Student: The target is UPF0102 protein HME7025_00036 from Cytophagia.

Target sequence: MAKHLKLGKQAERVAEEYLRRNHYQILDKNYRTGKAEVDIIAQIHQTLVFIEVKSLRRTRFGFPEEQINNHKINMLSEAANQYQIDRKWDKEIRFDSISITFLPQATKLEHFEDAFL

Starting binder: NRDDIDADALIEQFSQFTGEPTPEEREDAVLLLYKTQNQIRIKVMKALQSGSPEAAEKAAAFKAIRKAPREGPEALTGEQLRNLGQLAADARQ

Tutor: Every structure and change in binding discussed here is a computed prediction, not an experimental observation.

Student: Would Q37R strengthen the binder's grip on the target?

Tutor: No, it weakens the predicted grip. Gln37, on binder helix 2, hydrogen-bonds to the backbone of target Lys91 and Ile93. Arginine keeps the first bond and adds one to target Gln84, but loses the bond to Ile93, apparently a poor trade. The starting binder remains the template, the best design so far.

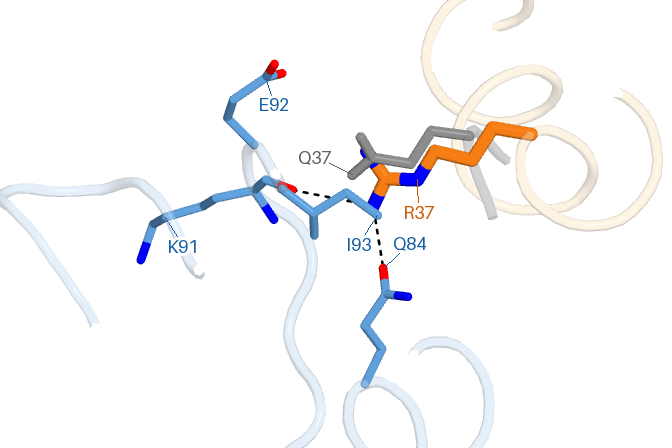
Q37R, with the old side chain in gray, the new one in orange, and target Gln84, Lys91, Glu92 and Ile93 in blue. Here and below, any dashes link polar atoms that lie close in one sampled model; the text follows the consensus of the predictions, so the two can differ.

Student: What consequence do R66W and R70E have for binding?

Tutor: Predicted binding becomes much weaker. Both helix 3 arginines form salt bridges with target Asp114, and Arg70 also pairs with target Glu92. Removing their positive charges and adding an acid probably suits this acidic patch badly, but the design has no reliable pose, and neither mutation can be blamed alone.

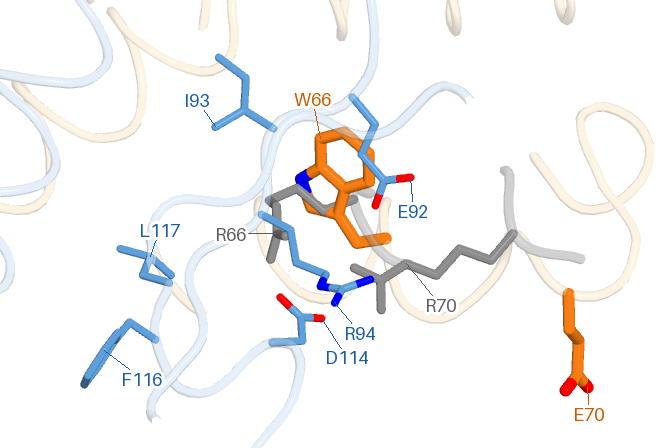
R66W and R70E laid onto the template's pose, near target Glu92, Arg94 and Asp114.

Student: Is binding better after R41E, or not?

Tutor: It is predicted to be far worse. Arg41, on helix 2, rests against target Phe95 and Leu117 and hydrogen-bonds to the Leu117 backbone. Glutamate keeps the packing but loses the bond, and the pose shifts. Its negative charge also lies near target Asp114, which likely repels it.

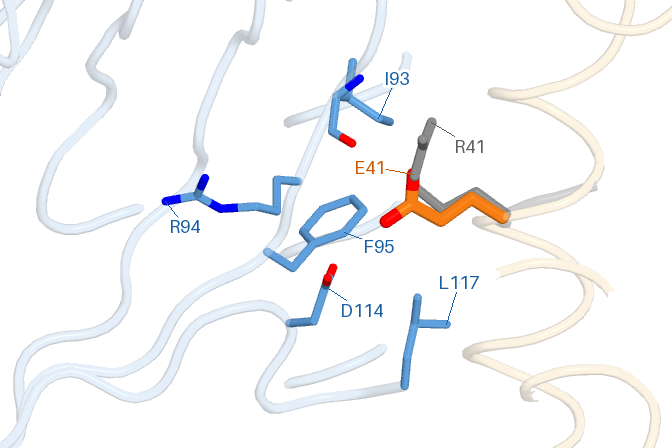
R41E near target Phe95, Asp114 and Leu117, with the template laid onto the new pose.

Student: Does the Q49S design bind more tightly or more loosely than the template?

Tutor: More loosely, in the model. Gln49, on helix 2, hydrogen-bonds to the backbone of target Asn70. The shorter serine touches target Asn70, Ile73 and Asn74 without making that bond. The binder also shifts, so its Asn38 takes over the backbone bonds that Gln37 makes in the template.

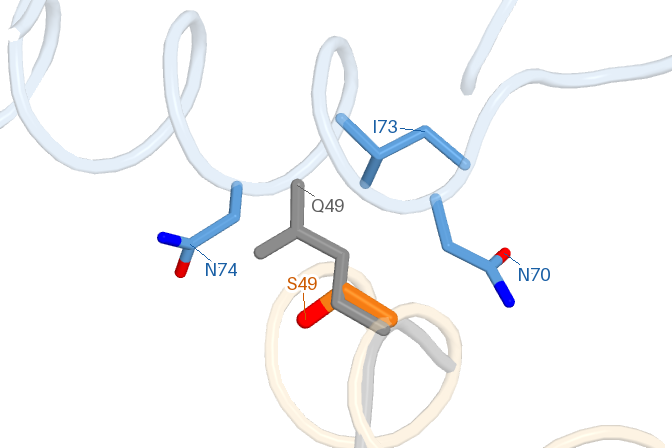
Q49S near target Asn70, Ile73 and Asn74, with the template laid onto the new pose.

Student: Would R41F strengthen the grip?

Tutor: No, the computed grip weakens. Phenylalanine still lies against target Phe95 and Leu117, but its ring cannot hydrogen-bond to the Leu117 backbone. Binder Arg70 also loses its bridge to target Asp114. New contacts elsewhere do not compensate, which suggests that position 41 needs more than hydrophobic bulk.

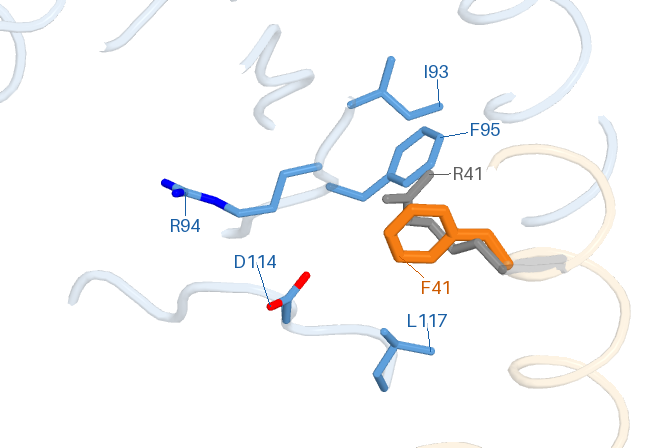
R41F near target Phe95, Asp114 and Leu117, with the template laid onto the new pose.

Student: What does N38D do to binding?

Tutor: Binding is expected to become much weaker. Asn38, on helix 2, touches and hydrogen-bonds to target Asn81. Aspartate is similar in size, but it is charged and its side chain cannot donate a hydrogen bond. Either difference could matter, and there is no dependable pose to settle it.

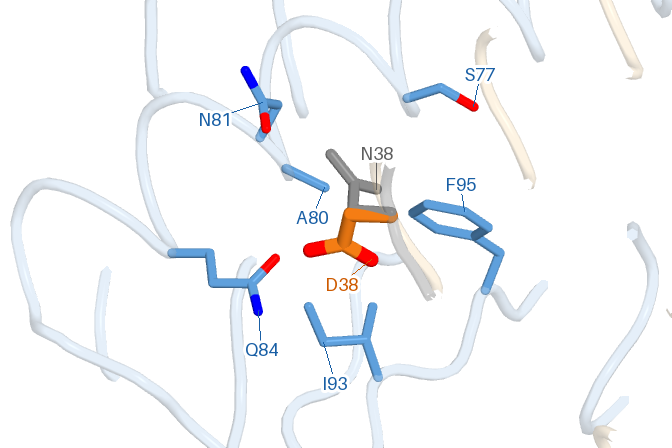
N38D laid onto the template's pose, near target Asn81, Gln84 and Ile93.

Student: Is binding better with Q49V and R66E together?

Tutor: No, it is predicted to be worse. Valine touches target Asn69, Asn70 and Ile73, but cannot make glutamine's bond to the Asn70 backbone. Binder Glu66 replaces a salt bridge with a like charge near target Glu92 and Asp114, and the pose shifts. Either mutation could contribute.

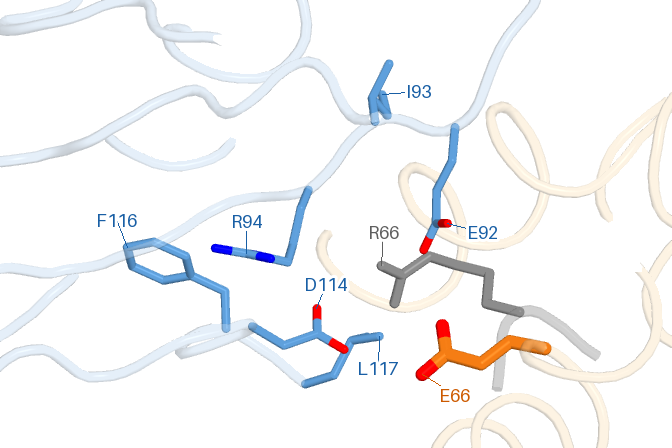
R66E with target Glu92, Arg94 and Asp114.

Student: Do L31K and Q37R make binding tighter or looser?

Tutor: Far looser, by prediction. Leu31, on helix 2, has no steady contact with the target, while binder Gln37 bonds to the target's backbone. Q37R alone costs less, so Lys31 seems to add harm, but the binder cannot be placed reliably and the contacts do not explain why.

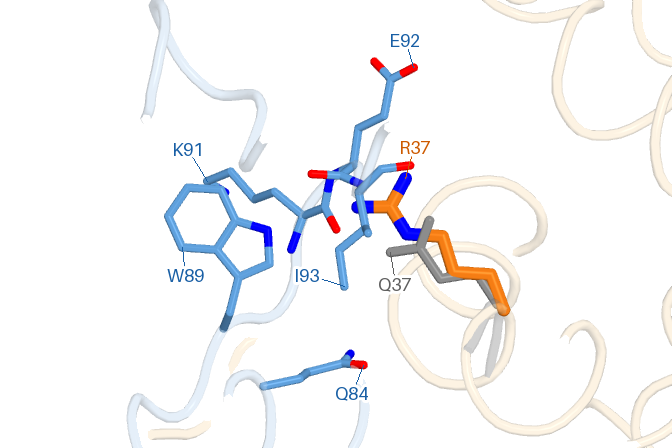
Q37R laid onto the template's pose, near target Gln84, Lys91 and Ile93.

Student: Would Q37L give a stronger hold?

Tutor: No, the modelled hold is weaker. Leucine has no polar group to bond with the backbone of target Lys91 and Ile93, and it makes no lasting contact as the binder shifts. Together with Q37R, this suggests that glutamine's backbone bonds matter in this template.

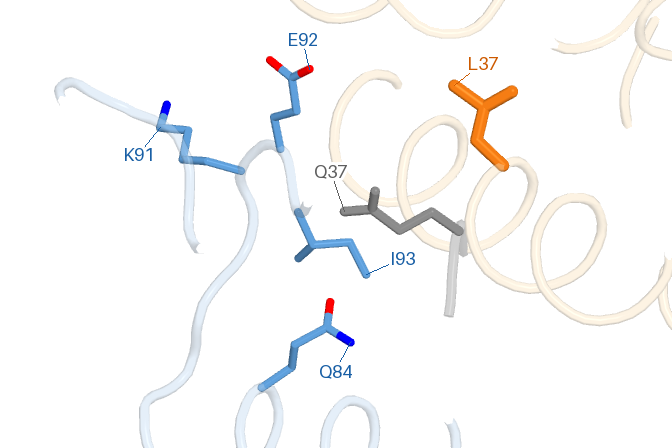
Q37L with target Gln84, Lys91, Glu92 and Ile93.

Student: What is the consequence of Y34R with R66K?

Tutor: Predicted binding falls sharply, and no trustworthy pose emerges. In the template, Tyr34 on helix 2 lies against target Asp90, Lys91 and Glu92, and its backbone bonds to target Gln84. Arginine removes that ring, while lysine at 66 keeps the charge facing target Asp114 but has less reach. Their effects cannot be separated.

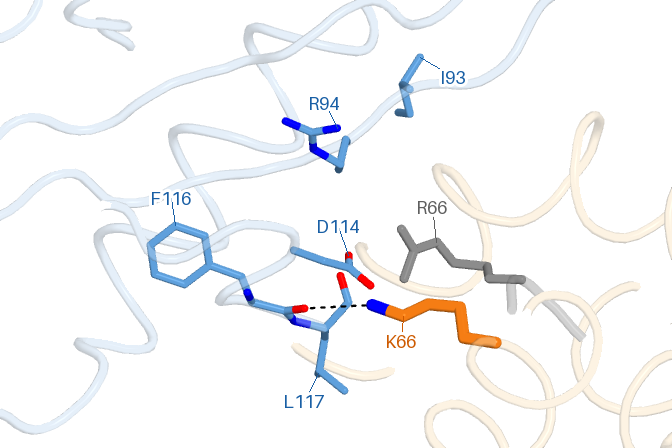
R66K with target Arg94, Asp114 and Phe116.

Student: Is binding better after Y34F and Q39H, or not?

Tutor: It is far worse in the prediction. Phenylalanine removes only the hydroxyl of binder Tyr34, and Gln39, on the same helix, merely grazes target Asn81. The new pose is uncertain, and the old contacts do not explain so large a loss.

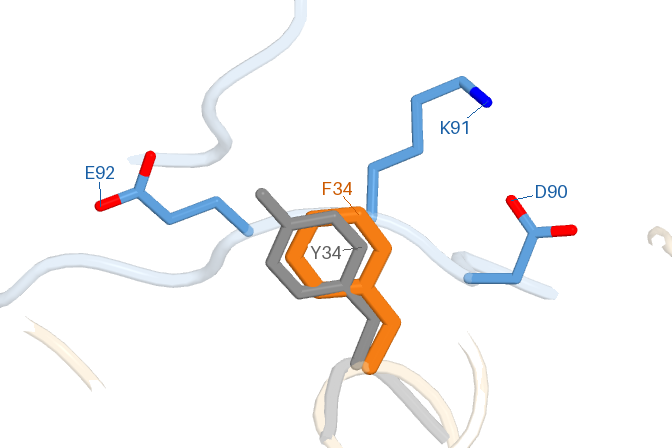
Y34F laid onto the template's pose, near target Asp90, Lys91 and Glu92.

Student: Does the R41H design bind more tightly or more loosely than the template?

Tutor: More tightly, the model predicts. Histidine gives up arginine's bond to target Leu117, but still lies against Phe95 and Leu117 and bonds to the backbone of target Ile93. A compact, polar ring may suit a site where hydrophobic side chains adjoin exposed backbone.

The pose shifts, and binder Asn38 replaces Gln37 in bonding to the backbone of target Lys91 and Ile93. That handover also occurs with Q49S, so it is unlikely to explain the gain alone. The R41H design becomes the template.

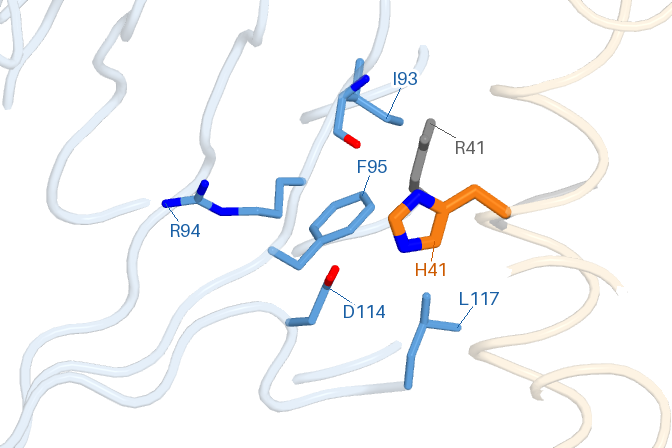
R41H near target Ile93, Phe95 and Leu117, with the earlier binder laid onto the new pose.

Student: Would L48D strengthen this new template's grip?

Tutor: No, it greatly weakens the predicted grip and leaves the pose unresolved. Leu48, on helix 2, sits against target Leu117 in this template. A short, charged aspartate is probably a poor partner for that hydrophobic side chain.

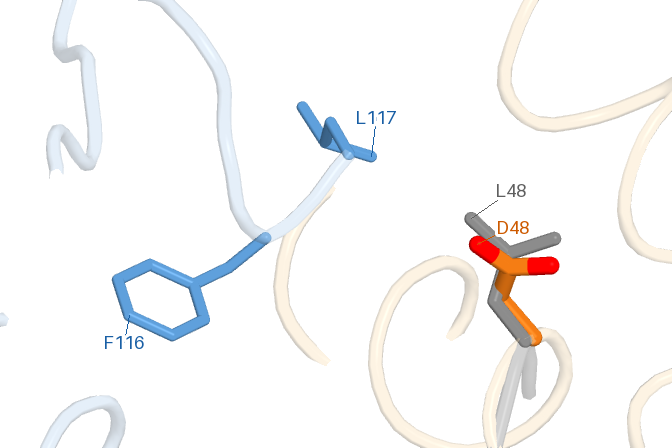
L48D with target Phe116 and Leu117.

Student: What effect do Y34R and Q80N have?

Tutor: Computed binding becomes weaker. Binder Tyr34 now only brushes target Asp90, whereas arginine rests against Asp90 and Lys91. However, binder Asn38 loses its backbone bonds to target Lys91 and Ile93, which may outweigh the contacts gained. Binder position 80, on helix 4, has no steady contact either way, though it could still contribute.

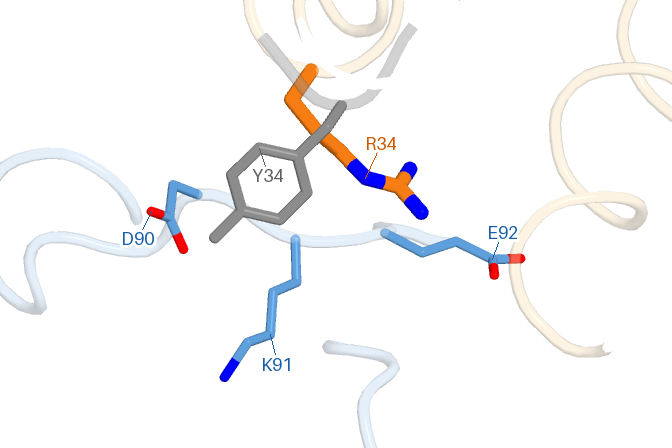
Y34R with target Asp90, Lys91 and Glu92.

Student: Is binding better after H41V and R66N?

Tutor: No, it is expected to be far worse. Valine cannot make histidine's bond to target Ile93, and neutral asparagine cannot replace the salt bridges that binder Arg66 now makes with target Glu92 and Asp114. Both are plausible causes, but there is no reliable pose to confirm either.

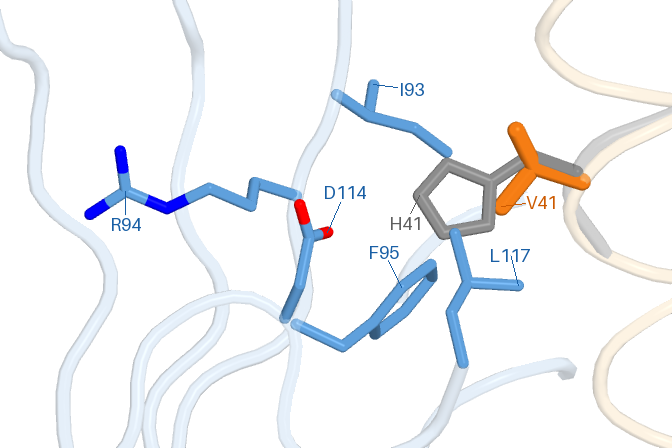
H41V laid onto the template's pose, near target Ile93, Phe95 and Leu117.

Student: With Q37R and D90E, does the binder hold more tightly or more loosely?

Tutor: More tightly, by prediction. Binder Gln37 only skims target Lys91 and Glu92 in this template, and the longer arginine settles against both. The binder's own position 90, on helix 4, makes no steady target contact before or after.

Q37R hurts the starting binder, but with Asn38 now making the backbone bonds, glutamine may be free to go. A contribution from D90E cannot be excluded. Both mutations join the template.

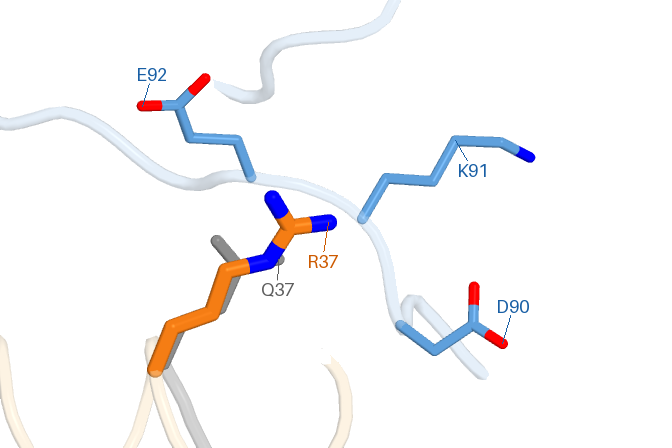
Q37R with target Asp90, Lys91 and Glu92.

Student: Would H41E with K67A strengthen the grip?

Tutor: No, the modelled grip is much weaker. Glutamate keeps histidine's packing against target Phe95 and Leu117 but brings a like charge near Asp114, and binder Arg70 loses its bridge to target Glu92. Position 67, on helix 3, has no steady contact as either residue. The resemblance to R41E points toward the glutamate, though this design does not isolate it.

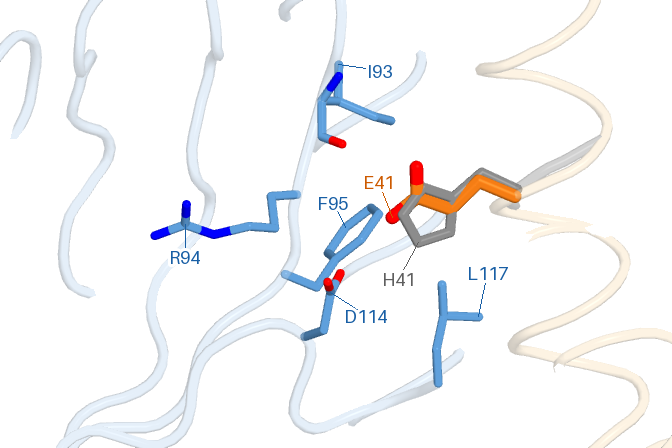
H41E with target Phe95, Asp114 and Leu117.

Student: Which design is best overall?

Tutor: The one carrying Q37R, R41H and D90E, which is predicted to bind far better than the starting binder and has a confidently modelled interface.

Its sequence: NRDDIDADALIEQFSQFTGEPTPEEREDAVLLLYKTRNQIHIKVMKALQSGSPEAAEKAAAFKAIRKAPREGPEALTGEQLRNLGQLAAEARQ

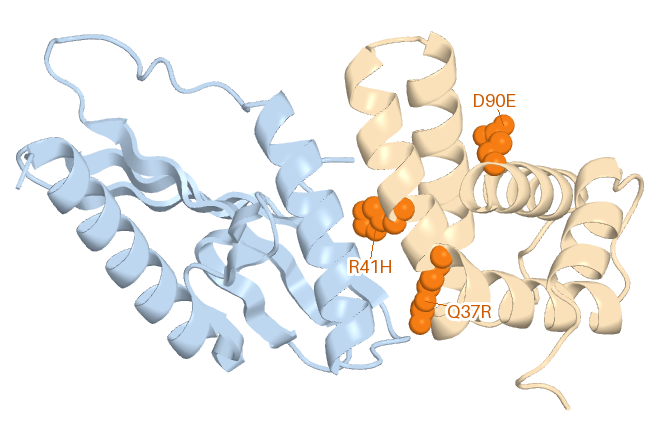
The whole final complex, with the target in pale blue, the binder in pale orange, and the side chains that differ from the start as orange spheres.

Student: What does this target want from a binder?

Tutor: The predictions favor a helix that combines backbone hydrogen bonds with hydrophobic packing. Binder position 38 suits a neutral amide, which bonds to target Gln84 and the backbone of Lys91 and Ile93. At 41, histidine does best of the residues tried, lying against target Phe95 and Leu117, although its bond to Ile93 is absent from the final design. Position 37 seems to depend on the pose: glutamine when it makes the backbone bonds, with room for arginine once Asn38 does.

Binder Ile42, Met45, Leu48 and Phe62 together cover target Ile73, Ile93, Phe95, Phe116 and Leu117, though only Leu48 is probed by mutation. The predictions also favor keeping Gln49 to reach the backbone of target Asn70, and Arg66 and Arg70 opposite target Asp114 and Glu92. They argue against acids at binder positions 38, 41 and 48, and probably at 66 and 70, and against a purely hydrophobic side chain at 37 or 41.